# Shaping a nanobody against a bacterial PTS IIB subunit

The target is the lactose/cellobiose-specific IIB subunit of a bacterial phosphotransferase system (PTS).

Target sequence: MIKILLACNAGMSTSLLVNKMKKVAAEHKLEADIKAVPEIQAPSHFNDINILLLGPQIKFLENKMIELADGRFPVVTINTQKYGMMDGLGVLKDAILAIKEFKKANAQ

Starting nanobody, numbered sequentially rather than by an antibody scheme: EVQLVESGGGLVQAGGSLRLFCAASGFTETQTVAAWLRQAPGKRREWVADITSGGFPLYADSVKDRFTISRDNAKNTVSLQMNSLKPEDTAIYFCARSENPDPLIAATDESDYDYWGQGTQVTVSS

Here is the predicted structure of the unmutated complex.
């Protein structure tokens, strides 16, 4: 089960993006738990996720979120163009690749 | 016993295209992550692309937008379409399979794969 958390302050587009990501996961039979929360609630989930995705509007919080993540999972800001286009497939691909690279870097 | 056999390698001019094939035999289940890895002379084997049994593909940055991995579960084959080939793509290309269907376990490291073919040479000349 891949556990993906999205955080955004301006949330109007986040639910649509999450729904598109869920549709892609179902189409490819990927077991994924994808949810979005306001950024201030994100840390309460940090014991139960594989990746944190930040909406582009809160990129300025990236370093703080990396610090709070404390090496447990990657923190990645969503590509602005993919976010604006609601590219659920592209965002999901970026997320899974980031998880794979994170596991490789920390396997030692 | 599982056997993986690569084919389709050869010599091609820079900018050209090749399609590699990997045929699996003796495999009792097609619900695996299938991958292509490559080894250039004097280098470690590097991950190129993988695809889940459900058809979800991932690519290394160096080949993204040029290579396409695809899978035919009915024929138990995996292919790699390689376009816009460059001399740095010159390598022995190996197909590999992981018994674990979890895409997070089939990471970008060669130790994550349980079965390997013998490899097919791809040479890209300038």
């Amino acid at each position: 089960m891949i556990k993906i958390l999205l955080a955004c302050n301006a949330g109007m587009s986040t639910s649509l993006l999450v729904n598109k990501m869920k549709k892609v996961a179902a189409e490819h039979k990927l077991e994924a738990d994808i949810k979005a929360v306001p950024e201030i609630q994100a840390p309460s989930h940090f014991n139960d996720i594989n990746i944190l995705l930040l909406g582009p509007q809160i990129k300025f919080l990236e370093n703080k979120m990396i610090e709070l993540a404390d090496g447990r999972f990657p923190v990645v800001t969503i590509n602005t163009q993919k976010y604006g286009m609601m590219d659920g497939l592209g965002v999901l691909k970026d997320a899974i690749l980031a998880i794979k690279e994170f596991k490789k870097a920390n396997a030692q | 016993e599982v056997q993986l056999v690569e084919s389709g390698g050869g010599l091609v001019q820079a900018g050209g295209s090749l399609r590699l094939f990997c045929a699996a035999s003796g495999f009792t289940e097609t619900q695996t992550v299938a991958a292509w890895l490559r080894q250039a002379p004097g280098k470690r084997r590097e991950w190129v692309a993988d695809i889940t049994s459900g058809g979800f593909p991932l690519y290394a940055d160096s080949v993204k937008d040029r290579f396409t991995i695809s899978r035919d579960n009915a024929k138990n084959t995996v292919s790699l379409q390689m376009n816009s080939l460059k001399p740095e793509d010159t390598a022995i290309y190996f197909c590999a399979r992981s018994e674990n269907p979890d895409p997070l376990i089939a990471a970008t490291d060669e130790s994550d794969y349980d079965y390997w073919g013998q490899g097919t040479q791809v040479t890209v000349s300038s």

All structures and binding changes described here are computed predictions, not measurements.

## Position 108 and the CDR2 surface

Step 1. Consider T108→V, in the binder's CDR3. Relative to the starting design, predicted affinity is essentially unchanged. T108 only grazes target K100, E101 and K104. Valine replaces its hydroxyl with a methyl group and rests against the two lysines, whose long hydrocarbon stems can accept nonpolar neighbours. Binder K64 also comes near target K82, a pairing of like charges that may offset any benefit. The mutation is not kept.

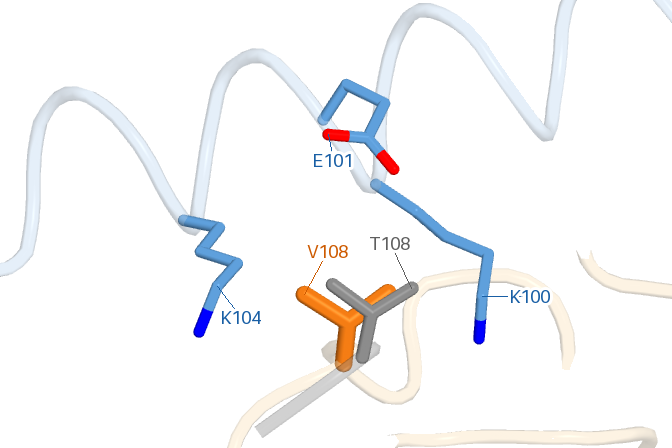
T108→V beside target K100, E101 and K104, with the old side chain in gray, the new one in orange and target residues in blue. In every panel, a dashed line is a polar contact in that particular model; some don't hold up in repeat predictions, and the text doesn't count them.

Step 2. With F56→Y, in CDR2, predicted binding suffers. F56 nestles among target H28, L30, L92, K93 and I96, a largely nonpolar patch. Tyrosine adds only a hydroxyl, but burying one without a hydrogen-bond partner is costly. That explanation is an inference, since the variant cannot be placed reliably on the target.

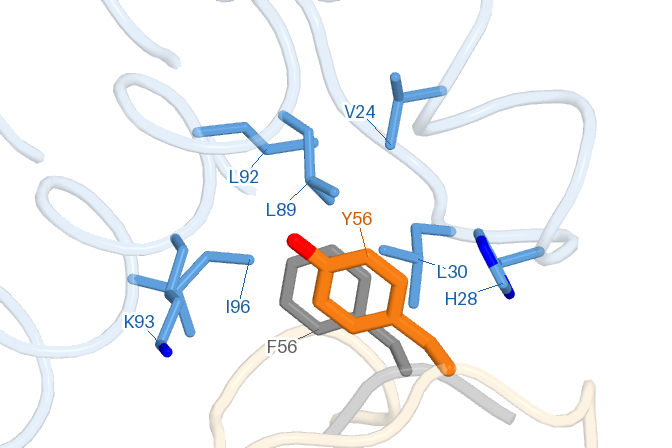
F56→Y among target H28, L30, L92, K93 and I96.

Step 3. Against the target, the F56→S/P57→Y/Y59→H/L104→I variant is predicted to perform far worse than the starting design. Originally, P57 and Y59 brush target K93 and L97 respectively, while L104 in CDR3 lies against target I2 and I99 and makes a backbone hydrogen bond to target K103. The variant has no dependable pose. Shrinking F56 to serine plausibly empties the nonpolar patch, but any of the four mutations could contribute.

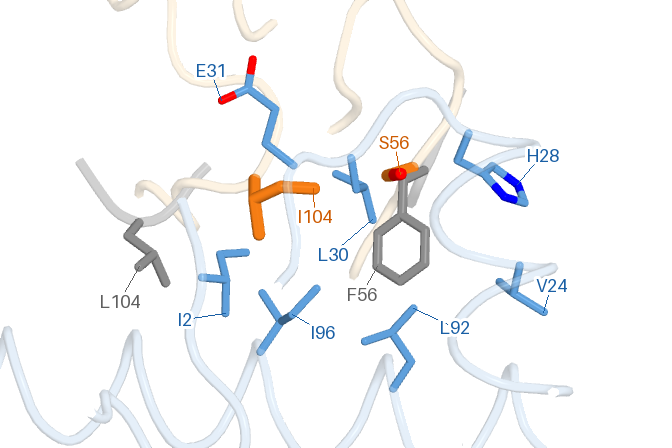
L104→I and F56→S, laid onto the earlier pose, near target I2, H28, L30 and I96.

Step 4. The D50→S/G54→Y/L104→F/A107→E variant's predicted affinity falls sharply. In the starting design, binder D50 forms a salt bridge with target K100, binder A107 lightly touches the same lysine, and G54 skims target H28. Serine cannot keep that charge pair, and the larger side chains may crowd the interface. The new binding geometry is uncertain, and these causes cannot be separated.

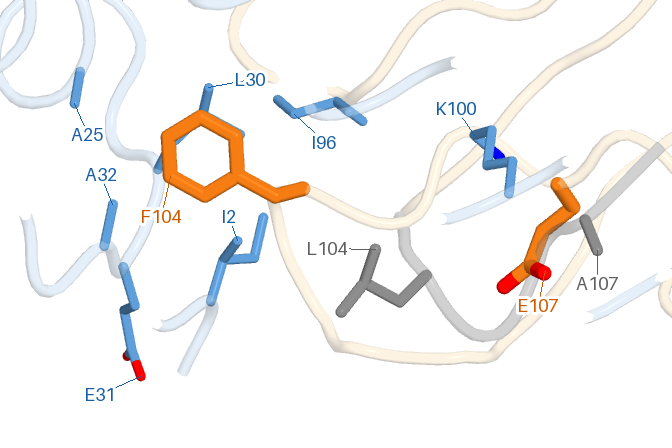
L104→F and A107→E, laid onto the earlier pose, near target I2, L30, I96 and K100.

Step 5. The F56→E variant is expected to bind less strongly. No trustworthy pose emerges, but in the original arrangement glutamate would bring a charge up against target L30, L92 and I96. Target K93 is close by, yet any attraction to it seems insufficient to repay the loss of the ring.

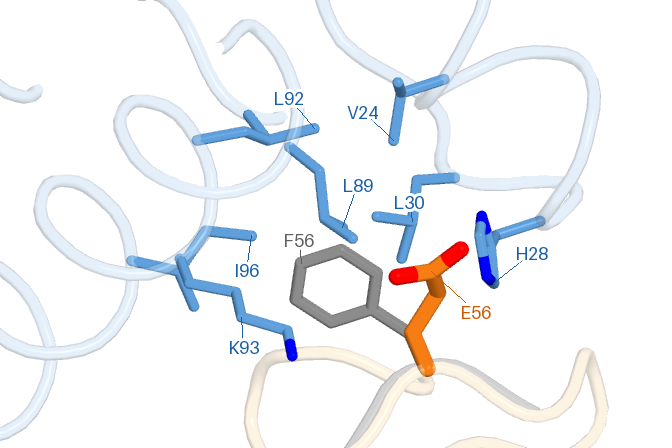
F56→E, laid onto the earlier pose, among target L30, L92, K93 and I96.

Step 6. The complex with the F56→W variant is modelled as less tight than the starting one, and its arrangement is unresolved. Tryptophan keeps an aromatic surface, so aromatic character alone is not enough. Its double ring may be too large for the space between target H28, L30 and I96.

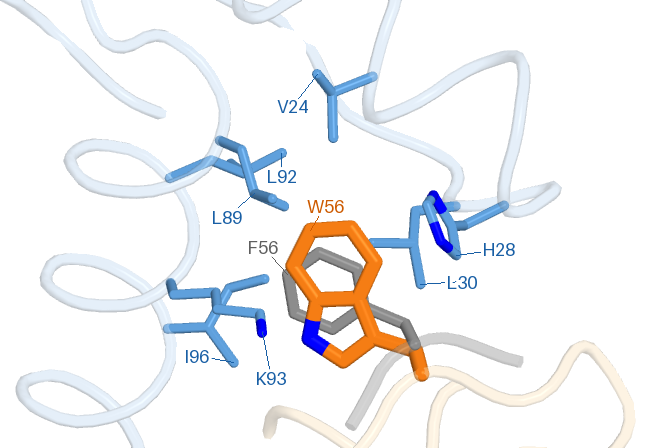
F56→W among target V24, H28, L30, L89 and I96.

Step 7. Consider F56→Q. Predicted affinity is greatly lowered, again without a reliable pose. Glutamine is polar but neutral, so charge cannot be the whole problem at this position. Together, the substitutions suggest that the patch around target L30 and I96 prefers a nonpolar ring of phenylalanine's size.

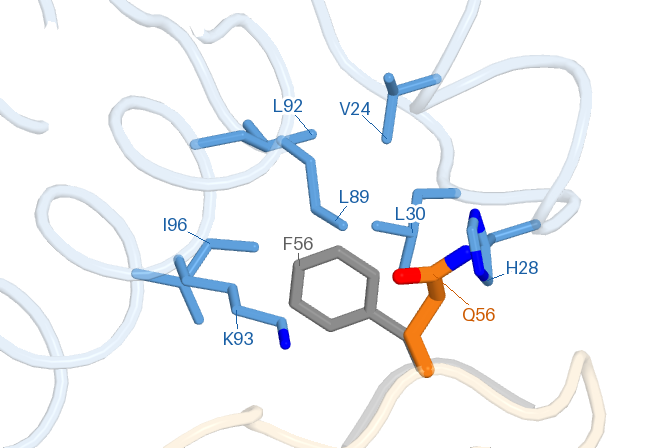
F56→Q, laid onto the earlier pose, among target H28, L30, L92 and I96.

Step 8. As for T108→S, predicted binding is about the same. Serine settles against target K104 in place of threonine's glancing contacts, and binder K64 again approaches target K82. In this pose, position 108 appears indifferent among the small side chains tried.

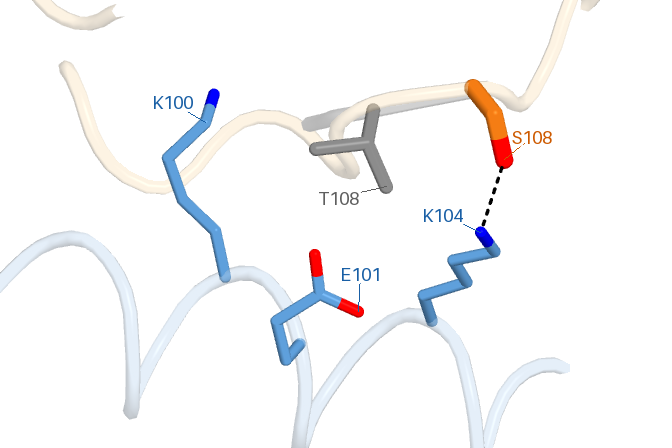
T108→S beside target K100, E101 and K104.

Step 9. Against the target, the F56→Y/P57→G/L58→M/Y59→L variant is predicted to perform far worse. L58 normally leans on target K93, I96 and K100, continuing the surface begun by F56. The variant's contacts cannot be assigned with confidence. It carries a tyrosine that is unfavorable alone, and trading proline for glycine may also loosen the loop. The starting sequence remains the best design so far.

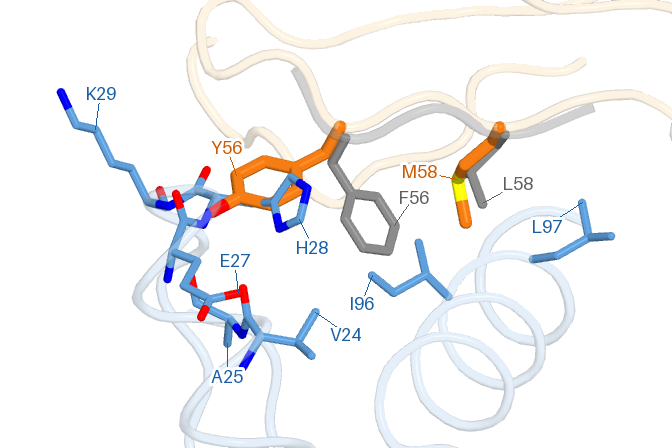
F56→Y and L58→M, laid onto the earlier pose, near target V24, H28, I96 and L97.

## CDR3 and the edge of CDR2

Step 10. The G54→Y/I105→F/T108→V/D109→L variant's predicted affinity increases greatly. The pose shifts, and four positions with little or no contact all engage. Y54 lies against target H28 and K29, and F105 reaches target I2 and L30. V108 meets target K100, K103 and K104, while L109 covers target K104 and A107.

Elsewhere, F56 exchanges target L92 for L89, L58 exchanges target K100 for L97, and L104 leaves target I2. Binder A107 gains a backbone hydrogen bond to target K100. Broader nonpolar contact is a likely explanation, but no single mutation can take the credit, and T108→V alone is neutral in step 1. All four are carried forward.

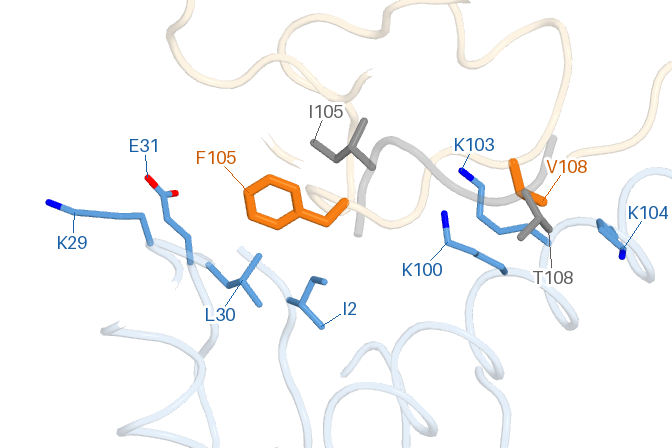
I105→F and T108→V, with the old binder laid onto the new pose, near target I2, L30, K100, K103 and K104.

Step 11. The F105→L variant is expected to bind more strongly. Leucine keeps the contacts with target I2 and L30, adds target I96, and makes a backbone hydrogen bond to target K100. The smaller, flexible side chain may let the loop seat more closely than a rigid ring allows. This becomes the best design so far.

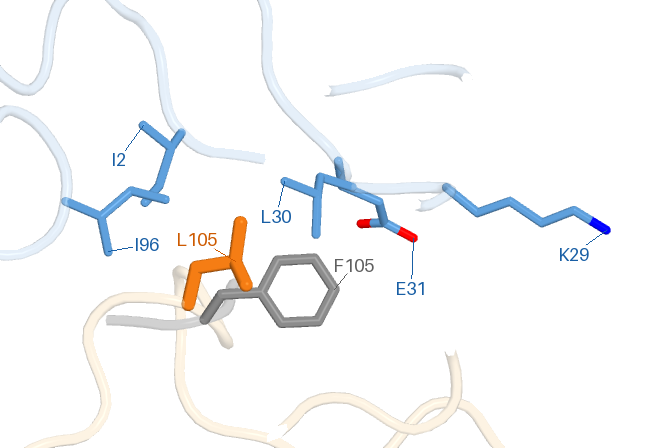
F105→L beside target I2, L30 and I96.

Step 12. The complex with the E110→D variant is modelled as much less tight than that of the best design so far. E110, in CDR3, has no lasting contact with the target, whereas aspartate forms a salt bridge with target K103. However, V108 and L109 both lose target K104, and L58 loses target L97. The shorter acid may pull the loop out of position, so that the new salt bridge costs more in packing than it returns. E110 stays.

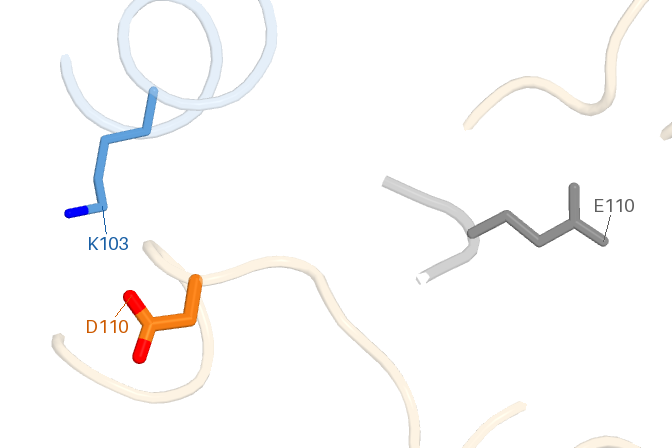
E110→D beside target K103, with the old binder laid onto the new pose.

## The two loops around target L30 and I96

Step 13. Consider T52→Q/Y54→D/Y59→K/L105→Y. Relative to the best design so far, predicted affinity is greatly lowered. Positions 52 and 59 remain marginal, and D54 hydrogen-bonds to target H28 where Y54 rested on target K29. Y105 keeps only faint contacts, giving up leucine's packing and backbone hydrogen bond.

The pose shifts, bringing a salt bridge between binder E46 and target K104 but breaking the backbone hydrogen bond between binder A107 and target K100. A bulky, more polar residue at 105 is a reasonable suspect, though it is not tested alone. The variant is set aside.

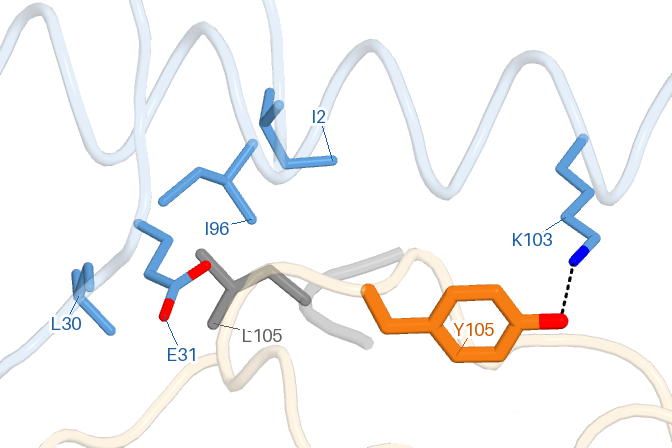
L105→Y near target I2, L30, I96 and K103.

Step 14. With L58→V, predicted binding suffers badly. Leucine spans target K93, I96 and L97, while the shorter valine sits on target I96, L97 and K100. The effects spread: F56 loses target L89, and L105 loses target I2 and L30, which binder L104 and P103 respectively take up. Binder K64 also nears target K82. Leucine's reach seems to help position both loops, and it is retained.

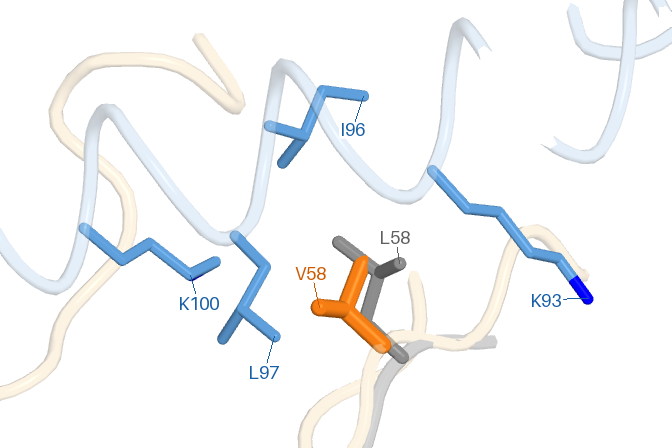
L58→V against target K93, I96, L97 and K100.

Step 15. Against the target, the Q31→S/T52→S/Y54→A/E99→K variant is predicted to perform far worse than the best design so far. Binder positions 31, in CDR1, and 99, in CDR3, make no stable contact before or after. Positions 52 and 54 move from target L30 and K29 toward target H28. Although unchanged, L105 trades target L30 and I96 for I99, and its backbone hydrogen bond to target K100 passes to binder L104. The mutations may disturb CDR3 indirectly, and none is kept.

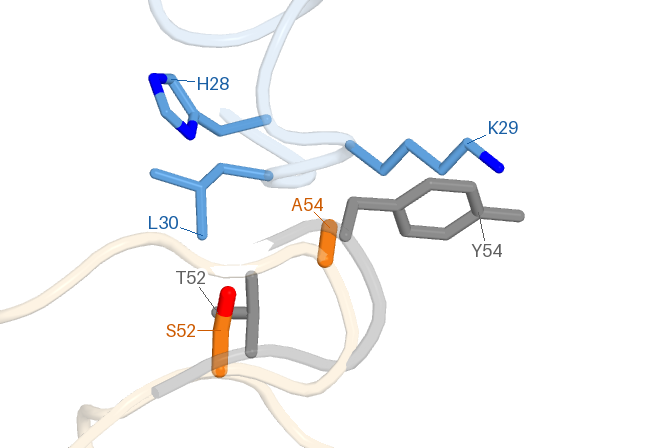
Y54→A and T52→S beside target H28, K29 and L30.

## Around the rim of the interface

Step 16. The Y54→D variant's predicted affinity is roughly maintained. Tyrosine rests on target K29, and aspartate contacts both target H28 and K29. An acid may be comfortable beside these residues, and the ring appears dispensable. This also argues that Y54→D alone does not account for step 13. With no clear gain, Y54 stays.

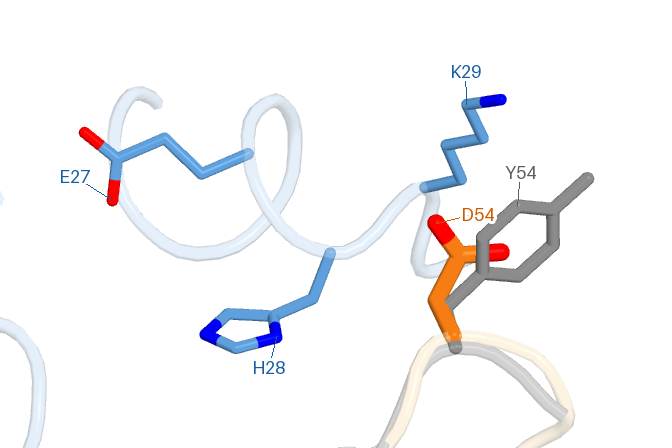
Y54→D beside target E27, H28 and K29.

Step 17. The A106→W variant is expected to bind far less strongly. This CDR3 alanine sits just within reach of target I2, I99, K100 and K103. Tryptophan presses on target N50 and I99 and makes a backbone hydrogen bond to target K103. These added contacts do not explain the loss, although so large a side chain may strain the loop.

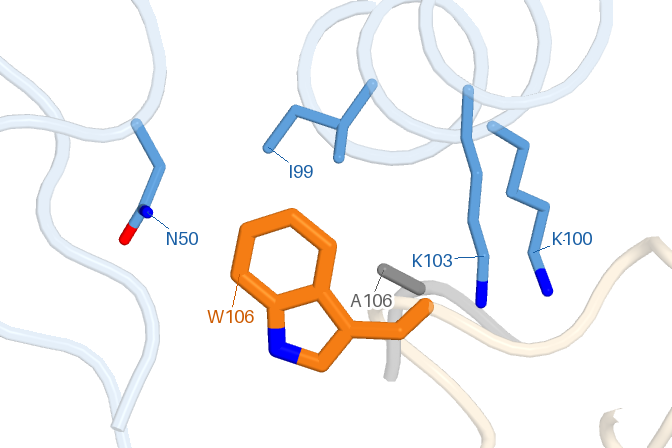
A106→W near target N50, I99, K100 and K103.

Step 18. The complex with the Q31→S/T52→S/A106→L/S111→E variant is modelled as less tight than that of the best design so far. Binder positions 31 and 111 still have no regular target contact, and position 52 loses its light touch on target L30. L106 fits against target I2 and I99. The result is consistent with a preference for a small residue at 106, though the other mutations may contribute. A106 is retained.

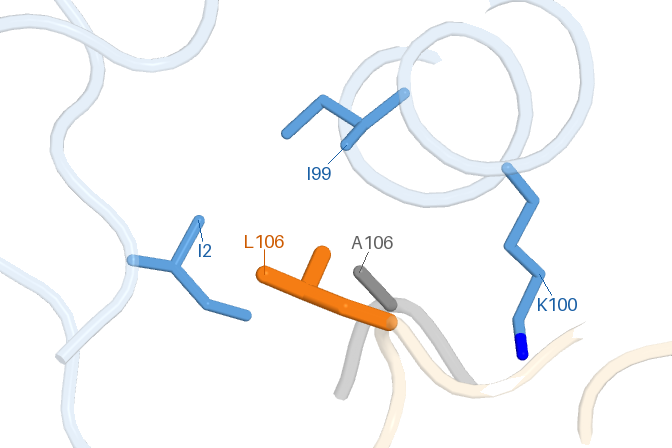
A106→L near target I2, I99 and K100.

Step 19. Consider T52→Q, in CDR2. Relative to the best design so far, predicted affinity is raised. Threonine scarcely reaches target L30, whereas the longer glutamine lies against it, probably using its methylene groups. Y54 gains a backbone hydrogen bond to target H28 and F56 adds target V24, suggesting that the loop as a whole seats better. The mutation is kept. It also appears in step 13, which shows how a poor combination can hide a useful change.

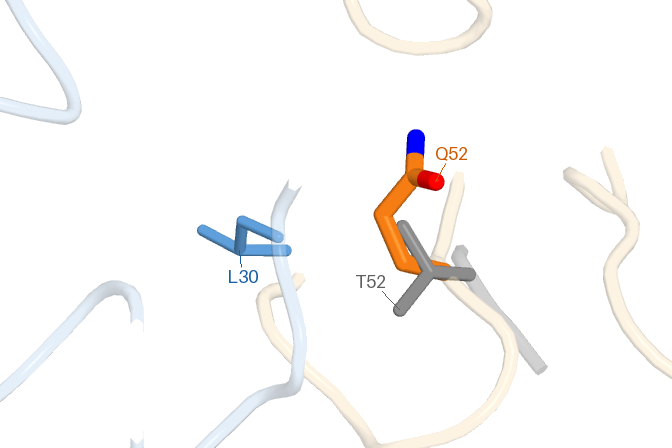
T52→Q beside target L30.

## What this target wants from a binder

The best design overall carries T52→Q/G54→Y/I105→L/T108→V/D109→L. It is predicted to bind far better than the starting nanobody, with a confidently modelled interface.

Final sequence: EVQLVESGGGLVQAGGSLRLFCAASGFTETQTVAAWLRQAPGKRREWVADIQSYGFPLYADSVKDRFTISRDNAKNTVSLQMNSLKPEDTAIYFCARSENPDPLLAAVLESDYDYWGQGTQVTVSS

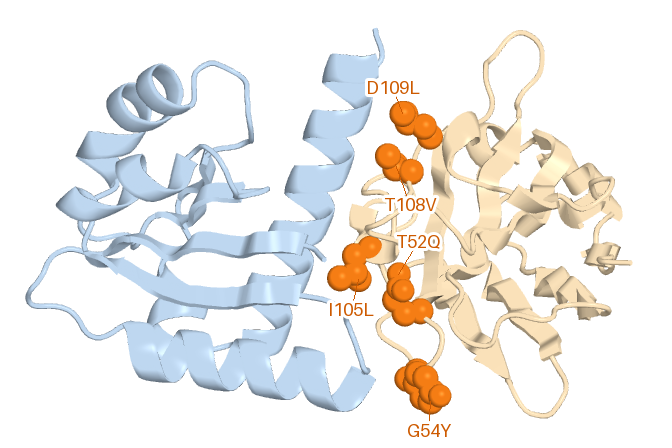
The whole final complex, with the target in pale blue, the binder in pale orange and the side chains that differ from the start as orange spheres.

The predictions favor closely fitted nonpolar side chains over the patch around target I2, L30 and I96. On the binder, that means phenylalanine at 56 and leucine at 58 and 105, with glutamine at 52 reaching target L30. Position 54 is more permissive, accepting tyrosine or aspartate.

They also favor engaging the target's helical lysines through both charge and packing. In the final model, binder D50 and D112 form salt bridges with target K100 and K103 respectively, and binder L105 and A107 make backbone hydrogen bonds to target K100. Framework W47 covers target L97 and K100, while the aliphatic V108 and L109 lie along target K103 and K104. The separate worth of most of these contacts is untested.

The predictions argue against a polar or larger residue at binder position 56, a shorter one at 58 or 110, an aromatic ring at 105, and bulk at 106. They favor new contacts that leave the central packing of CDR2 and CDR3 in place.